# Shaping a minibinder against a homing endonuclease

The target, a LAGLIDADG homing endonuclease from Priestia koreensis, or possibly one domain of it: MQYRMEIKKERLRDLILACLLAEGEIERGMDGELTLSVEMKCNVLSYLETYISEYDLGESTKMSAKRGQVKITSNDMEAIYASWYQGGFKIFSNRMNPKNMTFQAIILSLNLFGVRKYESLHLKTSIQKEKLPMLTHILRYHIGDVSIVPGQREIKIFNVVQLFGEHINQLTVMDSFYLFRFLSVHDRKKLRA

The starting design, a 63-residue minibinder: MSEEEEEEKEEFEKEMEEFMKFIIKKYIKRNNLTEEEAEEEVERLYKIFKRIRKPQLKELFEE

Predicted structure:
Amino acid sequence: MQYRMEIKKERLRDLILACLLAEGEIERGMDGELTLSVEMKCNVLSYLETYISEYDLGESTKMSAKRGQVKITSNDMEAIYASWYQGGFKIFSNRMNPKNMTFQAIILSLNLFGVRKYESLHLKTSIQKEKLPMLTHILRYHIGDVSIVPGQREIKIFNVVQLFGEHINQLTVMDSFYLFRFLSVHDRKKLRA
Amino acid sequence: MSEEEEEEKEEFEKEMEEFMKFIIKKYIKRNNLTEEEAEEEVERLYKIFKRIRKPQLKELFEE
């Protein structure tokens, strides 16, 4: 019971962090409750449904396929908001601590929001632009070769094949199955080598 | 769907299945599962694979 509850909490936190890394936003509603909202393409909703089902997160999530929108609540949302927001703006954390982000949350974010461009994965984010250098430093700790797309709120992970190959033993089976969609025939041959 | 497109889809599905088997084998080794544990896990993981595969095929082969 306690072990399962800890995993459930960790997987919900990973999902919240994955959304915040991209374009998800936490807002306080009329009832005083904080809710994370994020838009998602319809084609990734099945992956997210599988994630929610696997970790029993249904009570914390609400999905609207028609709107392409997901809403998330959590008992920890006040602490997360306090850490990630200043003056209503998403700033990421003010501290350079790699533990403020997890490898699992990064991969989940890429699976949900990533776009492949040539050999790289790109991730659009609503984090304030001046905080992106600190974010890339944290991301490099977890996944290596990361940069900021010049003039954009967008992170570039340089090599999909390298990312997958170097981290294959850290990926869950579910994440590995979904990351497959980013691999060309050529990429898959490289991974075998 | 033309014959050429159907062949392309079938080859893609075969590659997905081969990749799935590769990943499951690594999972079994990583967790040092017994033969009985592995058999149960393969069944569970294959169900997850099927739930994920359908949207990927739709995205790639439907316009």

Two binder helices lie against a largely helical site. Its middle is hydrophobic, formed by target Val173, Met174, Phe177, Tyr178 and Phe180. Target Ser46, Tyr47 and Thr50 line one side, and Leu183, Arg188, Leu191 and Arg192 the other. All structures and outcomes here come from computer prediction, with nothing measured.

## Around target Phe177 and Phe180

What does Phe49Gln do in the binder's second helix?

Prediction: The modelled interface holds level. Glutamine rests against target Phe177 as phenylalanine does, so an aromatic ring seems dispensable in this setting. The starting design is kept.

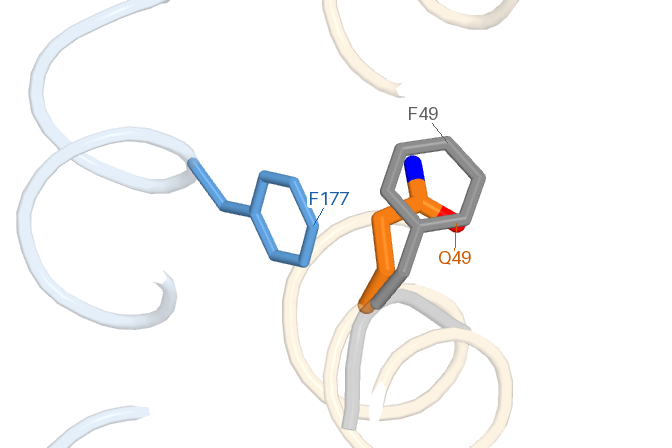
Phe49Gln beside target Phe177, with the old side chain gray, the new one orange and target residues blue. Dashes in these pictures mark polar contacts in a single prediction; only those that persist from model to model count as bonds in the text.

What about Glu15Asp + Arg51Leu?

Prediction: There is no clear change, and the pair is dropped. Originally, binder Glu15 forms a salt bridge with target Arg188, while binder Arg51 touches target Thr50 and makes a backbone hydrogen bond to Ser46. The variant's placement is too uncertain to say what replaces these contacts.

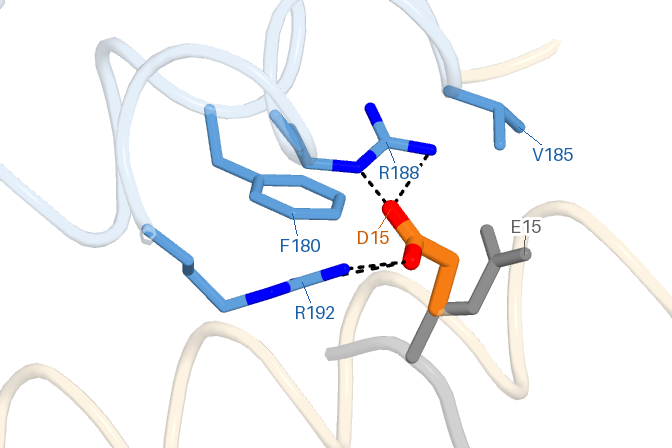
Glu15Asp with target Phe180, Val185, Arg188 and Arg192.

How does Phe19Trp, in the first helix, fare?

Prediction: It comes out far ahead. Phenylalanine touches target Phe164, Phe180 and Leu183. Tryptophan gives up Phe164 but keeps the others, reaches Arg188, Leu191 and Arg192, and hydrogen-bonds to the backbone of Ser176. Its larger ring probably fills the space better, and its ring NH is a donor that phenylalanine lacks. This becomes the best design so far.

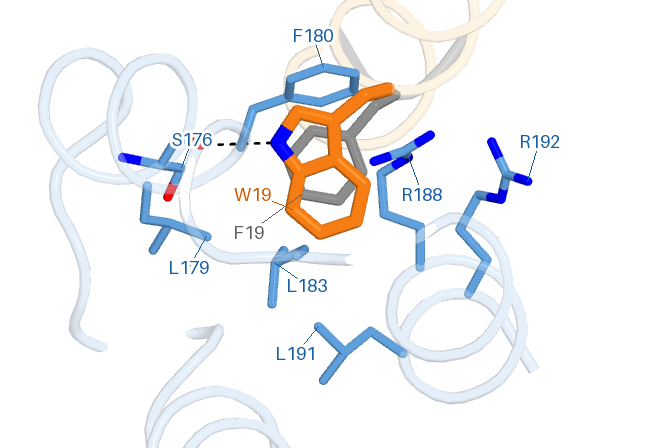
Phe19Trp among target Ser176, Phe180, Leu183, Arg188, Leu191 and Arg192.

With Trp19 in place, what follows from Glu39Lys + Gln56Leu?

Prediction: The modelled interface deteriorates, so neither is kept. Binder position 56 trades contact with target Tyr178 for Arg181, while position 39 has no lasting target contact before or after. Either the shifted packing or the charge reversal could be responsible.

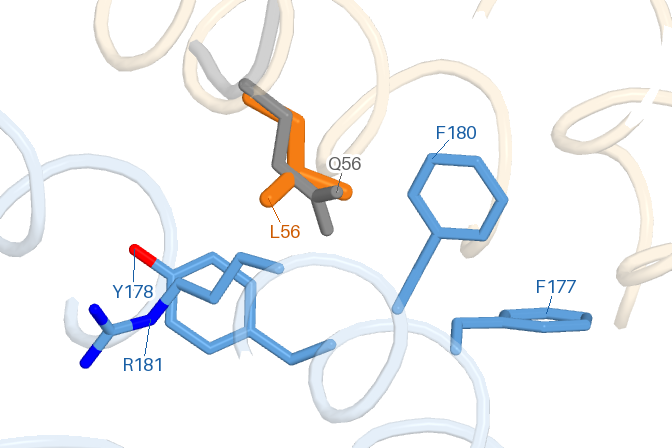
Gln56Leu near target Phe177, Tyr178, Phe180 and Arg181.

And Phe49Gln, now alongside Trp19?

Prediction: This time it falls behind and is discarded. Glutamine still meets target Phe177, but binder Ile48 leaves that ring and gains Thr50, and binder Arg51 loses a hydrogen bond to target Ser53. Phe49 may help seat its neighbours in this arrangement, which would explain why its value depends on the rest of the design.

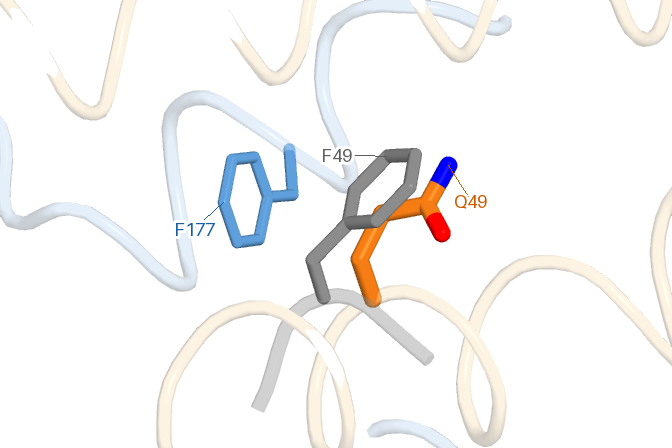
Phe49Gln next to target Phe177.

## From target Thr50 across to Arg192

What is the effect of Glu18Ile + Arg51Lys?

Prediction: The pair finishes about even and is left out. Binder position 18 exchanges a salt bridge with target Arg192 for simple packing. Binder Arg51 touches target Thr50 and hydrogen-bonds to Ser53, whereas lysine only grazes them and Ser46. Neither polar bond appears essential.

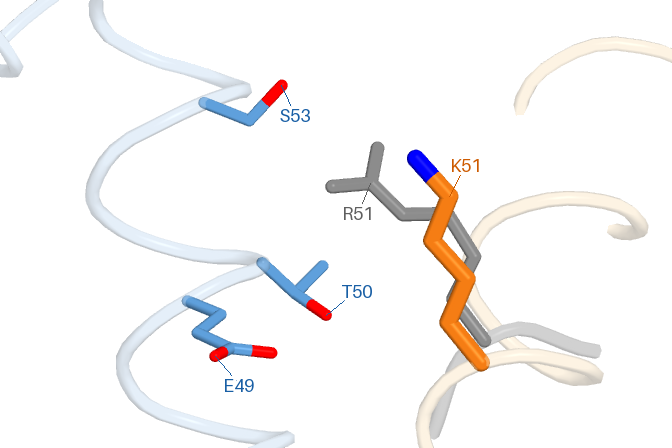
Arg51Lys beside target Glu49, Thr50 and Ser53.

Where does Phe12Met + Ile52Leu leave the design?

Prediction: It stays roughly where it was, and neither is adopted. Methionine keeps the binder's contact with target Phe180. Leucine retains target Tyr47, Met174 and Phe177, swapping Tyr178 for Thr50. New polar bonds from binder Gln56 and Glu59 to target Arg181 bring no net gain. Both substituted positions seem to accept these similarly hydrophobic side chains.

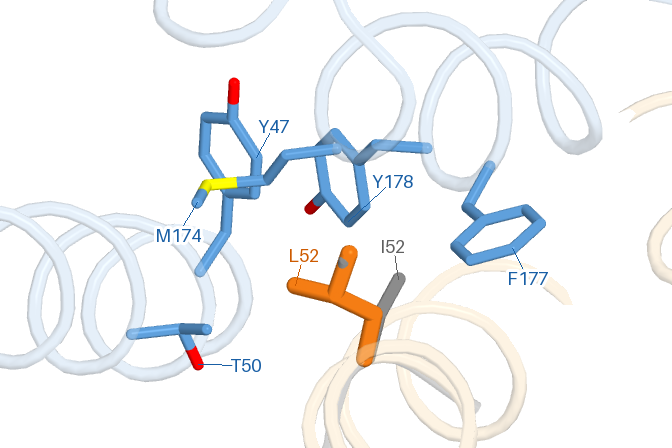
Ile52Leu among target Tyr47, Thr50, Met174, Phe177 and Tyr178.

How does Glu15Asp + Phe49Val compare?

Prediction: It comes out behind and is set aside. Aspartate keeps the contacts with target Phe180 and Arg188 and adds a salt bridge to Arg192. Valine still touches target Phe177, but binder Ile23, Ile24 and Ile48 all lose that ring, although Met16 gains it. Looser packing there may outweigh the extra charge pair, though neither substitution is isolated.

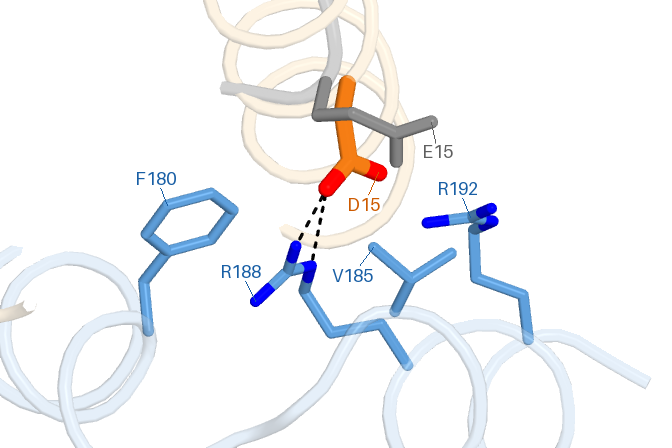
Glu15Asp facing target Phe180, Val185, Arg188 and Arg192.

What happens with Arg51Lys + Pro55Ile?

Prediction: The modelled interface improves, giving a new best design so far. Lysine stays on target Thr50 without the bond to Ser53. Isoleucine keeps proline's contact with target Ser46 and adds Tyr47, and binder Phe22 gains target Ile168. Replacing proline could steady the helix as well as extend the packing, but the credit belongs to the pair.

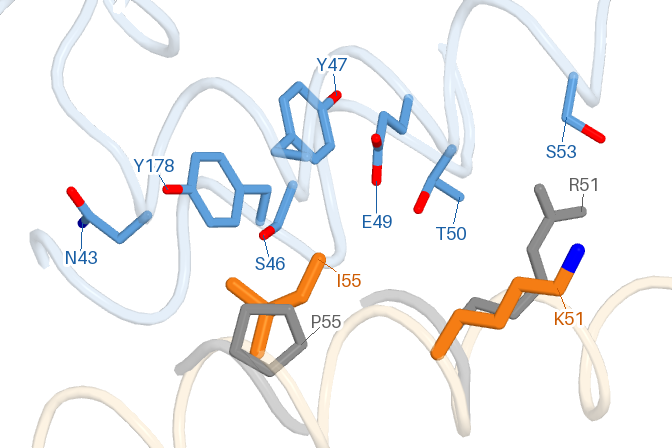
Pro55Ile and Arg51Lys near target Asn43, Ser46, Tyr47, Thr50, Ser53 and Tyr178.

On that design, what does Glu15Ala + Gln56Leu do?

Prediction: It comes out ahead, and both are carried forward. Alanine gives up the salt bridge to target Arg188 but still touches Phe180. Leucine loses glutamine's hydrogen bond to the target Phe177 backbone, keeps Tyr178 and adds Arg181. Nonpolar packing may suit this surface, yet Gln56Leu fell behind with Glu39Lys, when it lost Tyr178, so its own contribution remains uncertain.

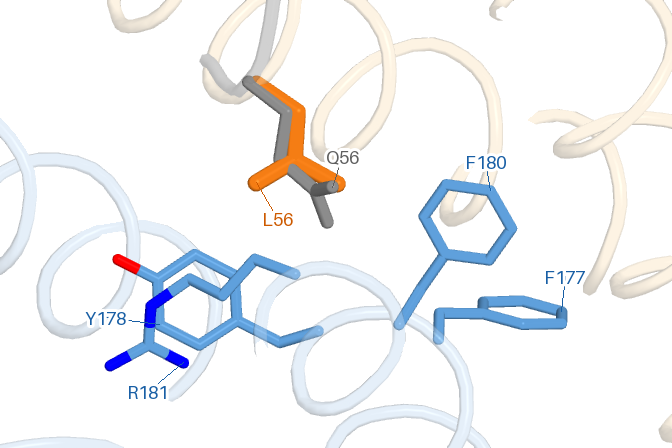
Gln56Leu against target Phe177, Tyr178, Phe180 and Arg181.

## The aromatic patch and its borders

What comes of Glu13Lys + Ile23Val?

Prediction: The result is essentially a tie, and neither is retained. Binder position 13 makes no consistent target contact with either charge. Valine touches target Val173, Ser176 and Phe177 just as isoleucine does, suggesting that a slightly smaller branched side chain suffices.

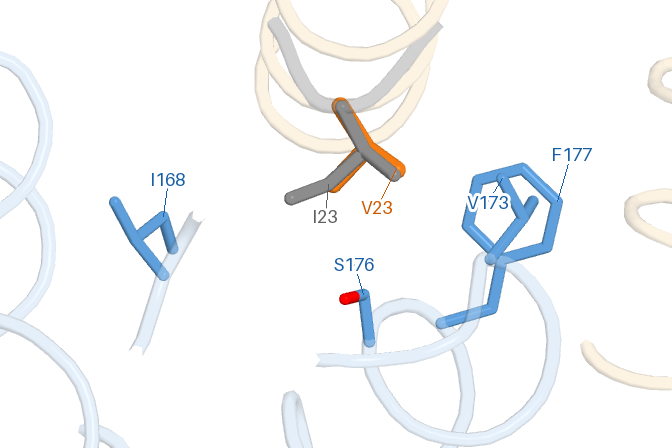
Ile23Val with target Ile168, Val173, Ser176 and Phe177.

What does Trp19Lys do?

Prediction: The modelled interface deteriorates sharply, so Trp19 stays. Lysine keeps only target Phe180, losing the Ser176 hydrogen bond and the packing on Leu183, Arg188, Leu191 and Arg192. A slender, positive chain probably suits this broad, arginine-lined space poorly. New hydrogen bonds from binder Lys26 and Glu59 do not compensate.

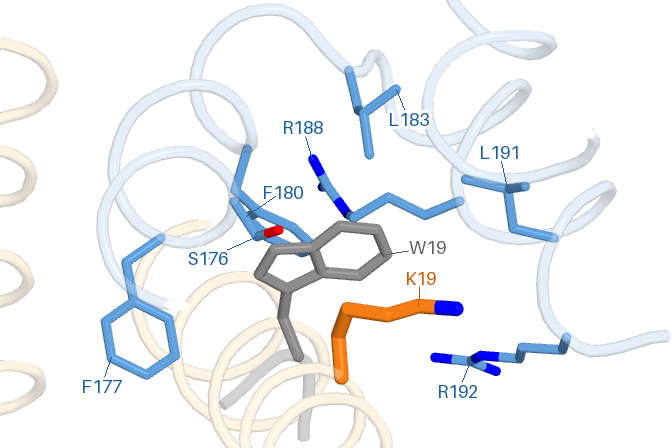
Trp19Lys among target Ser176, Phe180, Leu183, Arg188, Leu191 and Arg192.

How does Phe12Ile + Ile52Arg fare?

Prediction: It lands far behind and is dropped. Binder position 12 still touches target Phe180. At 52, arginine abandons target Tyr47, Met174, Phe177 and Tyr178 to hydrogen-bond with Thr50 and the Ser46 backbone. Binder Ile23 and Ile24 also lose target Phe177. Emptying the hydrophobic spot at 52 is the likelier cause, although Phe12Ile may contribute.

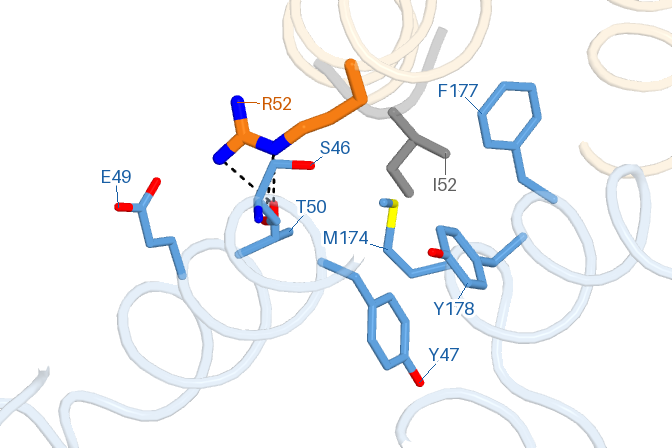
Ile52Arg with target Ser46, Tyr47, Thr50, Met174, Phe177 and Tyr178.

What about Phe12Tyr alone?

Prediction: Little changes, and Phe12 remains. Tyrosine lies against target Phe180 as phenylalanine does, and its hydroxyl gains no target partner.

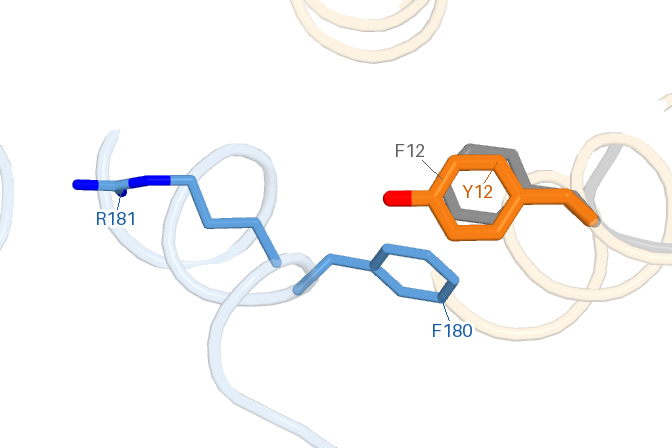
Phe12Tyr beside target Phe180 and Arg181.

Where does Trp19Met + Lys26Gln stand?

Prediction: It comes out well behind, by a large margin, and is not kept. Methionine, like lysine at binder position 19, holds only target Phe180. Glutamine loses Lys26's contact with target Ile168 and just brushes Asn169. Methionine is uncharged, so missing ring bulk and the lost Ser176 bond offer a shared explanation, though Lys26Gln may add to the drop.

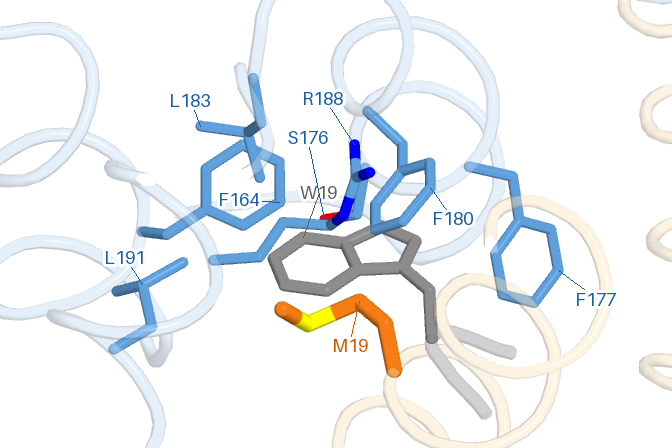
Trp19Met among target Ser176, Phe177, Phe180, Leu183, Arg188 and Leu191.

## The whole interface

The best design overall carries Glu15Ala + Phe19Trp + Arg51Lys + Pro55Ile + Gln56Leu. It comes out far ahead of the start, with a confidently predicted interface.

Its sequence: MSEEEEEEKEEFEKAMEEWMKFIIKKYIKRNNLTEEEAEEEVERLYKIFKKIRKILLKELFEE

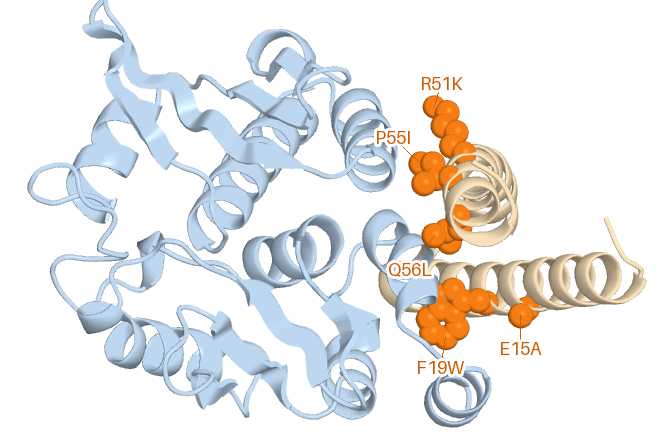
The final complex, with the target pale blue, the binder pale orange and side chains that differ from the start as orange spheres.

Above all, the predictions favor tryptophan at binder position 19, spanning target Phe180 to Arg192 and bonding to the Ser176 backbone. They also favor a hydrophobic cover over target Phe177 from binder Met20, Ile23, Ile24, Ile48, Phe49 and Ile52. Position 52 accepts isoleucine or leucine, 23 isoleucine or valine, and 12 phenylalanine, tyrosine or methionine. Ile55 and Leu56 extend the packing to target Tyr47 and Arg181, though each gains only as part of a pair.

Salt bridges at binder positions 15 and 18 appear negotiable. The predictions argue against a slim side chain at 19, arginine at 52, shrinking Phe49 once Trp19 is present, and trading central packing for polar bonds at the rim.